Reading an antibody interface on dynactin subunit 1

The target, from dynactin subunit 1: MSLQLGSRVEVTGKNVLGTVAYLGNTSFAVGKWVGIILDEPKGKNNGLVNGKQYFECDENCGLFVKQNQLTLIDESGNRIDLSSLETSTPASKLVTPKAGSRLSR

The starting antibody Fv: VH: QVQLVQSGSELKKPGASVKVSCKASGYTSTSFWMHWVRQAPGQGLEWMGWITFGSGKLTYADDFKGRFVFSLDTSVSTAYLQISSLKAEDTAVYYCARFIDPRFKKGYWGQGTLVTVSS VL: DIVMTQSPLSLPVTPGEPASISCKSSQSLDEEDDPGQYLAWYLQKPGQSPQLLIYWISYRASGVPDRFSGSGSGTDFTLKISRVEAEDVGVYYCKQRTDGVAFGQGTKLEIK

The predicted pose of the binder on its target:
Amino acid sequence: MSLQLGSRVEVTGKNVLGTVAYLGNTSFAVGKWVGIILDEPKGKNNGLVNGKQYFECDENCGLFVKQNQLTLIDESGNRIDLSSLETSTPASKLVTPKAGSRLSR
Amino acid sequence: QVQLVQSGSELKKPGASVKVSCKASGYTSTSFWMHWVRQAPGQGLEWMGWITFGSGKLTYADDFKGRFVFSLDTSVSTAYLQISSLKAEDTAVYYCARFIDPRFKKGYWGQGTLVTVSS
Amino acid sequence: DIVMTQSPLSLPVTPGEPASISCKSSQSLDEEDDPGQYLAWYLQKPGQSPQLLIYWISYRASGVPDRFSGSGSGTDFTLKISRVEAEDVGVYYCKQRTDGVAFGQGTKLEIK
Repeated sequence: MSLQLGSRVEVTGKNVLGTVAYLGNTSFAVGKWVGIILDEPKGKNNGLVNGKQYFECDENCGLFVKQNQLTLIDESGNRIDLSSLETSTPASKLVTPKAGSRLSR
Repeated sequence: QVQLVQSGSELKKPGASVKVSCKASGYTSTSFWMHWVRQAPGQGLEWMGWITFGSGKLTYADDFKGRFVFSLDTSVSTAYLQISSLKAEDTAVYYCARFIDPRFKKGYWGQGTLVTVSS
Repeated sequence: DIVMTQSPLSLPVTPGEPASISCKSSQSLDEEDDPGQYLAWYLQKPGQSPQLLIYWISYRASGVPDRFSGSGSGTDFTLKISRVEAEDVGVYYCKQRTDGVAFGQGTKLEIK
């Protein structure tokens, strides 16, 4: 399972596709978040949240979710349901190591 | 298809004001981020700041705090750049831009508006 | 403020030859709370508006030929053109977007 910037995803229960535009911590809530630009205005923001610019999109096309709320659509069109994964998994374990991570072994 | 169409060139005297428009049209959006970028003759690109239609929030780059004012008219999907107390060094092409939309793998730039300030 | 420094500033190239443009940031773009995935490259052809070539360091914009590639991390980023064609002439800019926007000073690519 590989979630990365530019990944195509479907948000569980929303019947809408989107593109991953952010992976990591946020200032508004604990834990790792996935920022998504939706194909339709079914989100909650434009990428600016509480004064911090995480990404840019049209108003109501931005949405932050946990990875377990997503179905990944891979390059071959296969759907990979991420809803069974624990949200406590660091984003660095999804696709690529986080740059600048100072984690212990 | 998204297009950004700017108002025509302007010839102004020092001390005057100018208002550049940037009308967004196309596929779906009436609510968006808009960046302004300046390019003086023979020079590189210089970011001036952004404004959003959603919240109306904006920011100016440090060098553009003062005489430069961004505004919106959401009823016609148009962003504006107003420059007051024009100086000769304000002579430049001014662009509006939506830098990146990963959904379509595109960025969008207006055609540019040349503002010339000379006596 | 993050300063983006490009090299070279002038790049004469024989058609068919490779070209490489460096862009260095004054601060790392890979910080954990502000990932450096907002690095982009633009081409401004003579008399035209800038056009997006590469976004998120290495993703080609729609319609950009695969002879263009982007790479880098931290403070060091590179745009490569595997075989320069006459239509590639113009000024290339890198741009970062984290908490603010900064363009590099530009690299003028010319056919010699």

The site combines strand residues such as A21, Y22 and I37 with loops carrying L5, L48 and the acidic E56, D58 and E59. Antibody residues take the prefix H: (heavy) or L: (light) and are numbered sequentially along each chain; unprefixed residues belong to the target. Every structure and binding outcome here is computed, not measured. Each mutant is built on the current lead and compared with it.

Problem: What does H:T52I do in CDR-H2?

Solution: Predicted binding is much stronger, and the mutant becomes the current lead. Threonine only grazes N46, while isoleucine also brushes L48, plausibly a better neighbor for a nonpolar side chain. Elsewhere H:R103 gains packing on D39, L:W56 on T19 and L:Y59 on G6, so the benefit may be largely indirect.

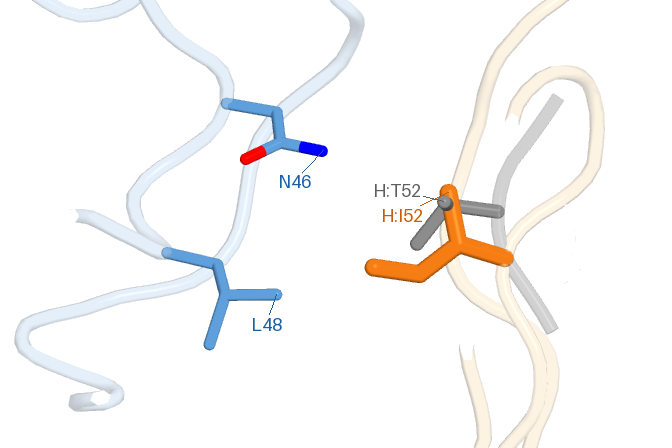
H:T52I beside N46 and L48, with the old side chain gray, the new one orange and target residues blue. The close-ups each come from a single predicted structure, whose polar contacts are dashed; only those that persist from model to model count as bonds in the text.

Problem: How does H:R98I fare in CDR-H3?

Solution: It is predicted to be severely damaging. Arginine forms a salt bridge with D58, whereas the shorter, uncharged isoleucine makes no lasting contact. Losing that charge pair is the likely cost.

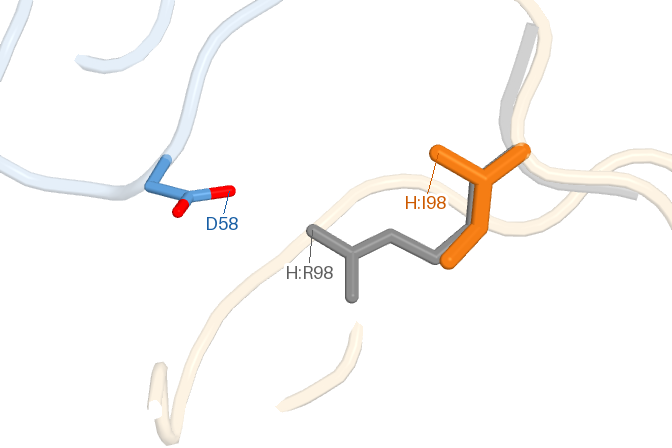
H:R98I near D58.

Problem: What follows from L:Y59L in CDR-L2?

Solution: Predicted binding is improved, and the mutation is kept. Tyrosine packs on L5 and G6 and hydrogen-bonds to the L5 backbone; leucine only skims them. H:P102 gains packing on T19, while L:E32 loses a salt bridge to K32. These contacts do not readily explain the gain.

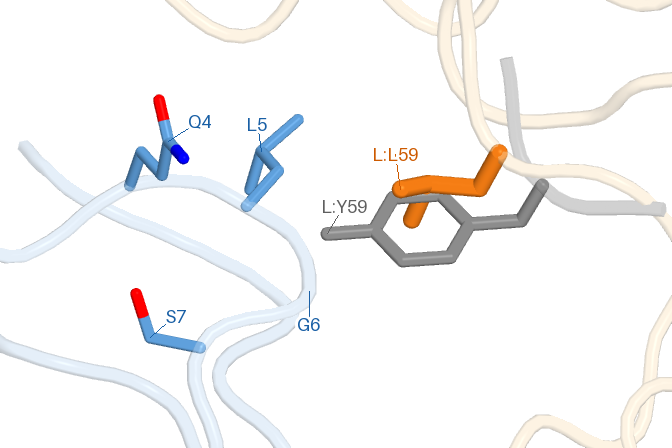
L:Y59L near Q4, L5, G6 and S7.

Problem: What about L:D33G in CDR-L1?

Solution: Predicted binding is essentially unchanged, so the lead keeps its aspartate. That residue has only glancing contact with G24, N25 and K32, and glycine has no steady contact. Apparently there is little to lose.

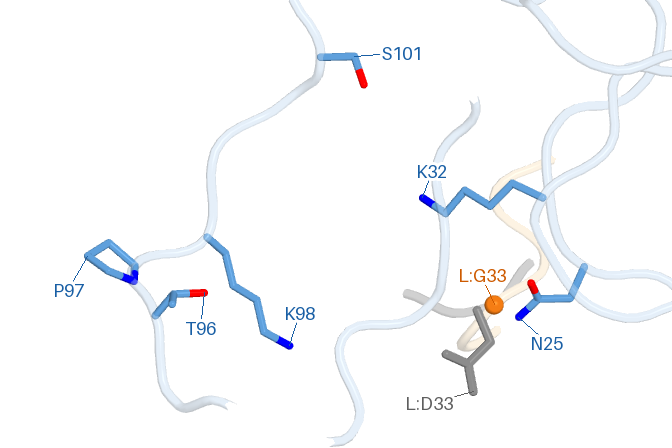
L:D33G near N25 and K32.

Problem: How does CDR-H3 respond to H:P102S?

Solution: The mutant is far less likely to bind, by the model. Proline rests on T19 and I37, which serine scarcely reaches. The pose shifts, and new CDR-L1 contacts with K32, Y22 and L5 do not compensate. Proline probably supplies both a nonpolar surface and loop rigidity.

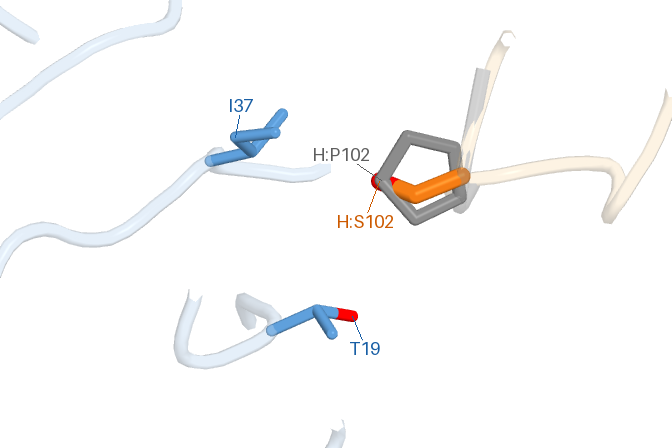
H:P102S beside T19 and I37.

Problem: What happens with L:Y38K in CDR-L1?

Solution: It is predicted to be tolerated, with no clear gain, and is not adopted. Tyrosine packs on L5 and hydrogen-bonds to the A21 backbone. Lysine gives up the packing but bonds to the backbones of A21 and Y54, perhaps an even trade.

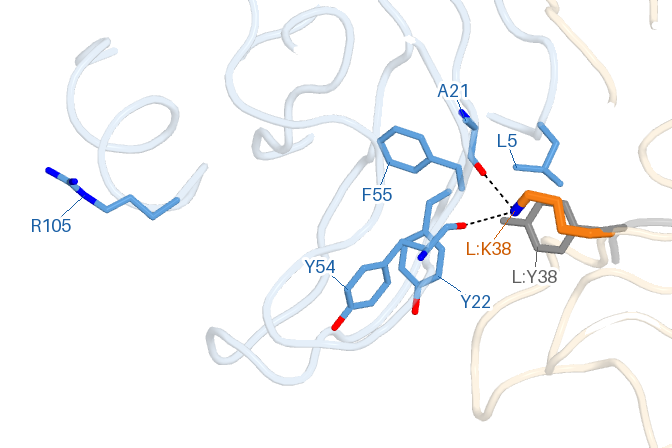
L:Y38K near L5, A21 and Y54.

Problem: What is the effect of H:R103L in CDR-H3?

Solution: Predicted binding is much weaker. Arginine lies against D39 and forms a salt bridge with D58. Leucine loses the bridge and hardly meets D39, and the pose moves. As at H:98, this acidic patch seems to call for a long, positive side chain.

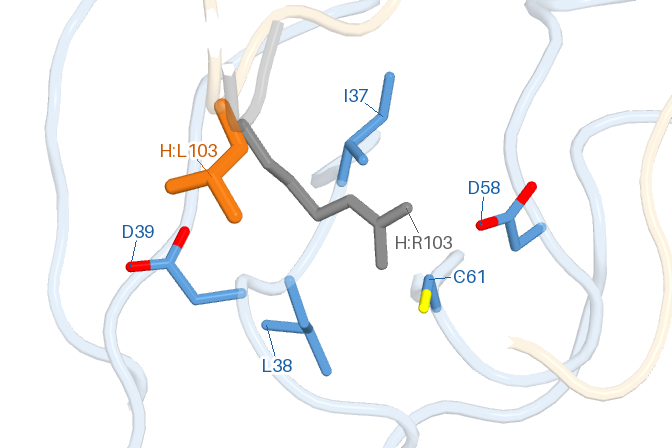
H:R103L near D39 and D58.

Problem: What do L:G36N and L:Y38N in CDR-L1 do together with L:R97H in CDR-L3?

Solution: Predicted binding stays about level, and none is carried forward. L:N36 packs on Y22 and L23 and bonds to the L23 backbone, where glycine only brushed L5. L:N38 loses the tyrosine's contacts. L:H97 replaces the salt bridge to E56 with a hydrogen bond, keeps a bond to Q53 and packs on both. Gains and losses may cancel, but cannot be separated here.

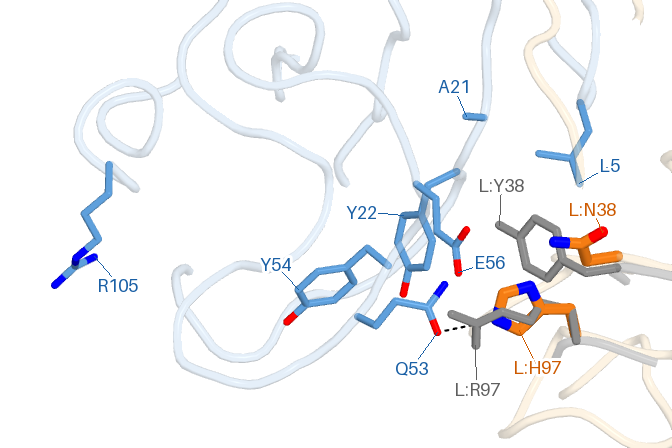
L:R97H and L:Y38N near A21, Y54, Q53 and E56.

Problem: Where does L:W56G in CDR-L2 lead?

Solution: It is predicted to destabilize the complex greatly. Tryptophan spreads across L5, G6, T19 and A21; with glycine, the model finds no reliable placement for the antibody. The broad ring probably anchors the light chain on this patch.

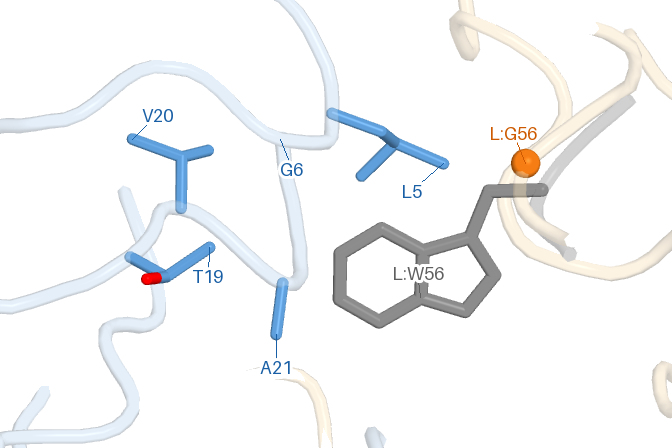
L:W56G overlaid on the earlier pose, near L5, G6, T19 and A21.

Problem: How does L:T98L play out in CDR-L3?

Solution: Predicted binding is reduced. Threonine makes only a passing contact with L103 in the target's tail, and leucine makes no steady one. So small a change does not account for the drop.

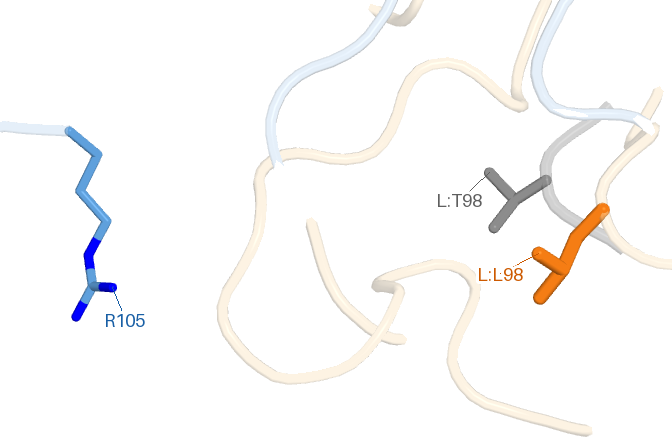
L:T98L near R105.

Problem: What does L:Y38E do in CDR-L1?

Solution: The mutant is less likely to bind, by the model, despite added contacts elsewhere with L48, N25 and K32. Glutamate loses the tyrosine's L5 packing and A21 hydrogen bond, and merely skims A21, Y54 and F55. Unlike tyrosine or lysine, a carboxylate cannot donate a hydrogen bond, which may matter beside backbone carbonyls.

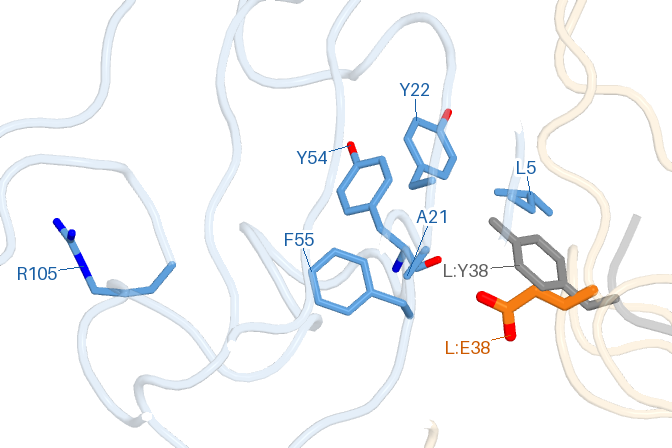
L:Y38E near L5, A21, Y54 and F55.

Problem: What comes of combining H:K57E in CDR-H2 with L:P35E and L:G36V in CDR-L1?

Solution: The set is predicted to be advantageous and joins the lead. All three original residues touch the target only lightly. Now H:E57 packs on L48, L:V36 packs on Y22, and L:E35 lies against L5 and L23, forming a backbone-to-backbone hydrogen bond with L23. A closer fit is a plausible reason, though no single mutation can be credited.

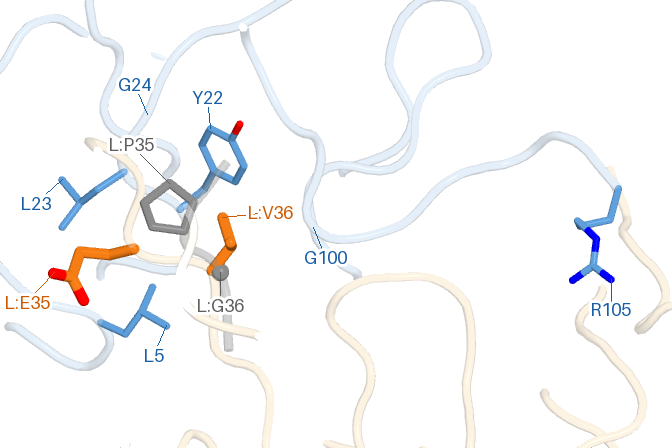
L:P35E and L:G36V near L5, Y22 and L23.

Problem: What does H:W33Y change in CDR-H1?

Solution: Predicted binding is weaker. Tyrosine keeps the hydrogen bond to the N46 backbone and adds one to Q53, but loses the L48 packing and the bond to the C57 backbone. L:R97 also loses its bond to Q53. The larger tryptophan seems to span these loops better.

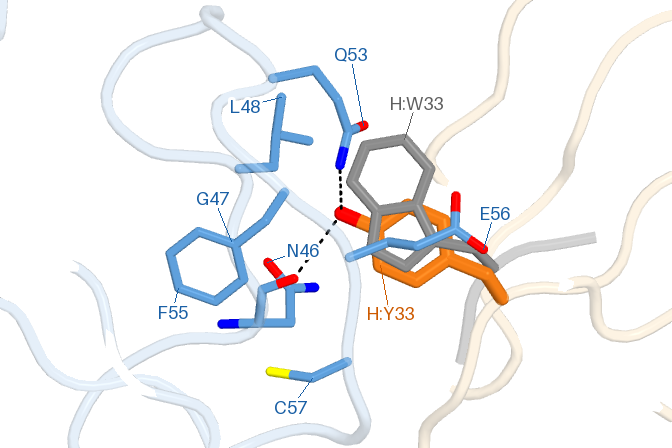
H:W33Y among N46, L48, Q53, E56 and C57.

Problem: And L:R97S in CDR-L3?

Solution: Predicted binding holds about steady, and the lead retains arginine. Serine gives up both the Q53 hydrogen bond and the E56 salt bridge. Together with the histidine mutant, this suggests the bridge contributes little, perhaps because water competes for it.

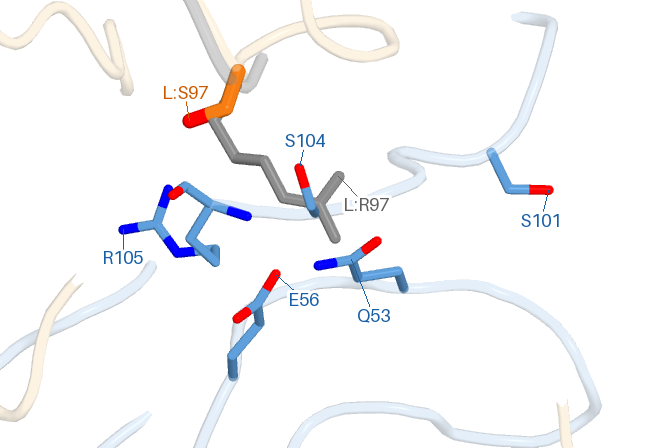
L:R97S near Q53 and E56.

Problem: How does H:S29I fare in CDR-H1?

Solution: The mutation is predicted to be damaging. Both residues pack on D58, so the contacts offer no clear explanation. A bulky nonpolar group may simply sit poorly beside a carboxylate.

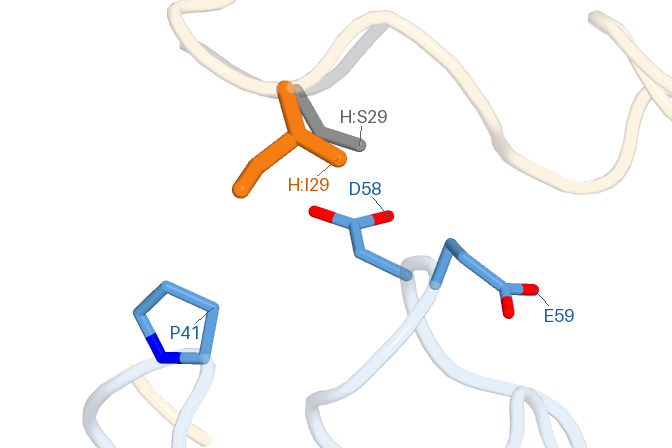
H:S29I near D58 and E59.

Problem: What does L:Y38K do on the current lead?

Solution: It is predicted to stabilize the complex, and is adopted. In this background, tyrosine and lysine alike pack on L5 and bond to the A21 and Y54 backbones. The pose shifts, however: L:D34 gains packing on L23, and L:E35 packs on Q4 and bonds to the L5 backbone. Since the same mutation was neutral earlier, its value probably depends on the remodeled CDR-L1.

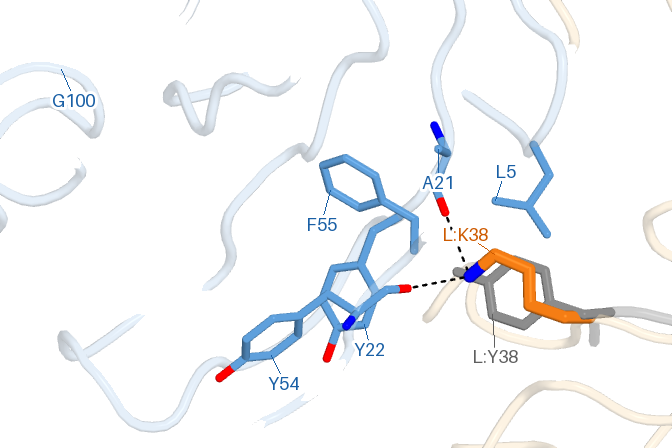
L:Y38K beside L5, A21, Y22 and Y54.

Problem: What about H:I52L in CDR-H2?

Solution: Predicted binding is much the same, and isoleucine stays. Both side chains just brush N46 and L48, suggesting that nonpolar character matters more here than branching.

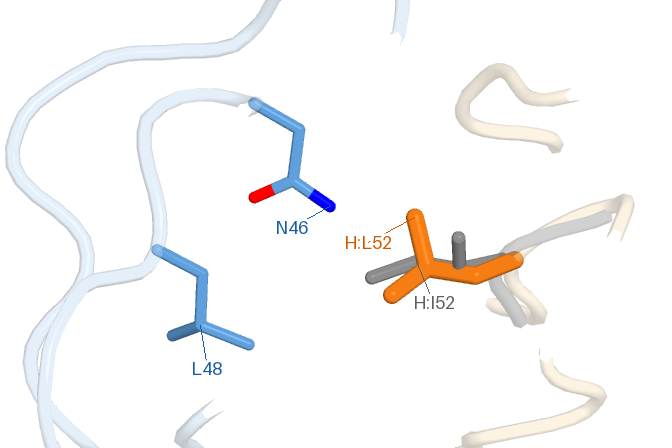
H:I52L beside N46 and L48.

The best design carries H:T52I, H:K57E, L:P35E, L:G36V, L:Y38K and L:Y59L. Its predicted binding is much stronger than the starting antibody's, and its interface is modeled with confidence.

Its sequences: VH: QVQLVQSGSELKKPGASVKVSCKASGYTSTSFWMHWVRQAPGQGLEWMGWIIFGSGELTYADDFKGRFVFSLDTSVSTAYLQISSLKAEDTAVYYCARFIDPRFKKGYWGQGTLVTVSS VL: DIVMTQSPLSLPVTPGEPASISCKSSQSLDEEDDEVQKLAWYLQKPGQSPQLLIYWISLRASGVPDRFSGSGSGTDFTLKISRVEAEDVGVYYCKQRTDGVAFGQGTKLEIK

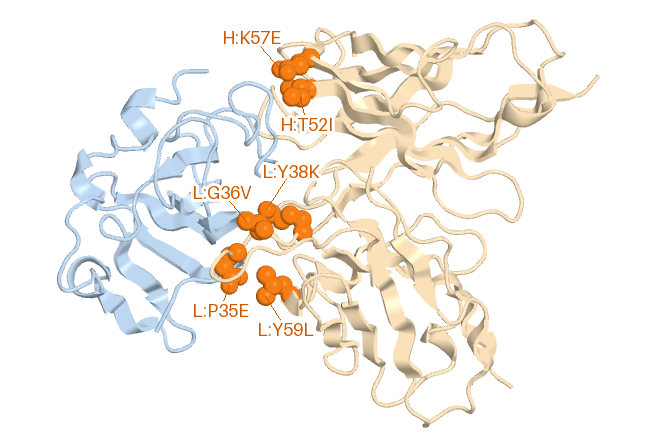
The whole final complex, with the target pale blue, the antibody pale orange and side chains that differ from the start as orange spheres.

So what does this target want? The predictions favor arginines at H:98 and H:103 facing D58, proline at H:102 against T19 and I37, tryptophan at L:56 over L5, G6, T19 and A21, and tryptophan at H:33 across N46, L48, Q53 and E56. Around that core, they favor isoleucine or leucine at H:52 and leucine over tyrosine at L:59. They also favor the combination of H:E57, L:E35 and L:V36, and in that setting a lysine at L:38 that bonds to the target's backbone.

The predictions argue against neutralizing the CDR-H3 arginines, shrinking either tryptophan, swapping H:P102 for serine, or placing glutamate at L:38, isoleucine at H:29 or leucine at L:98. L:D33 and L:R97 appear more forgiving, even though the latter makes a salt bridge.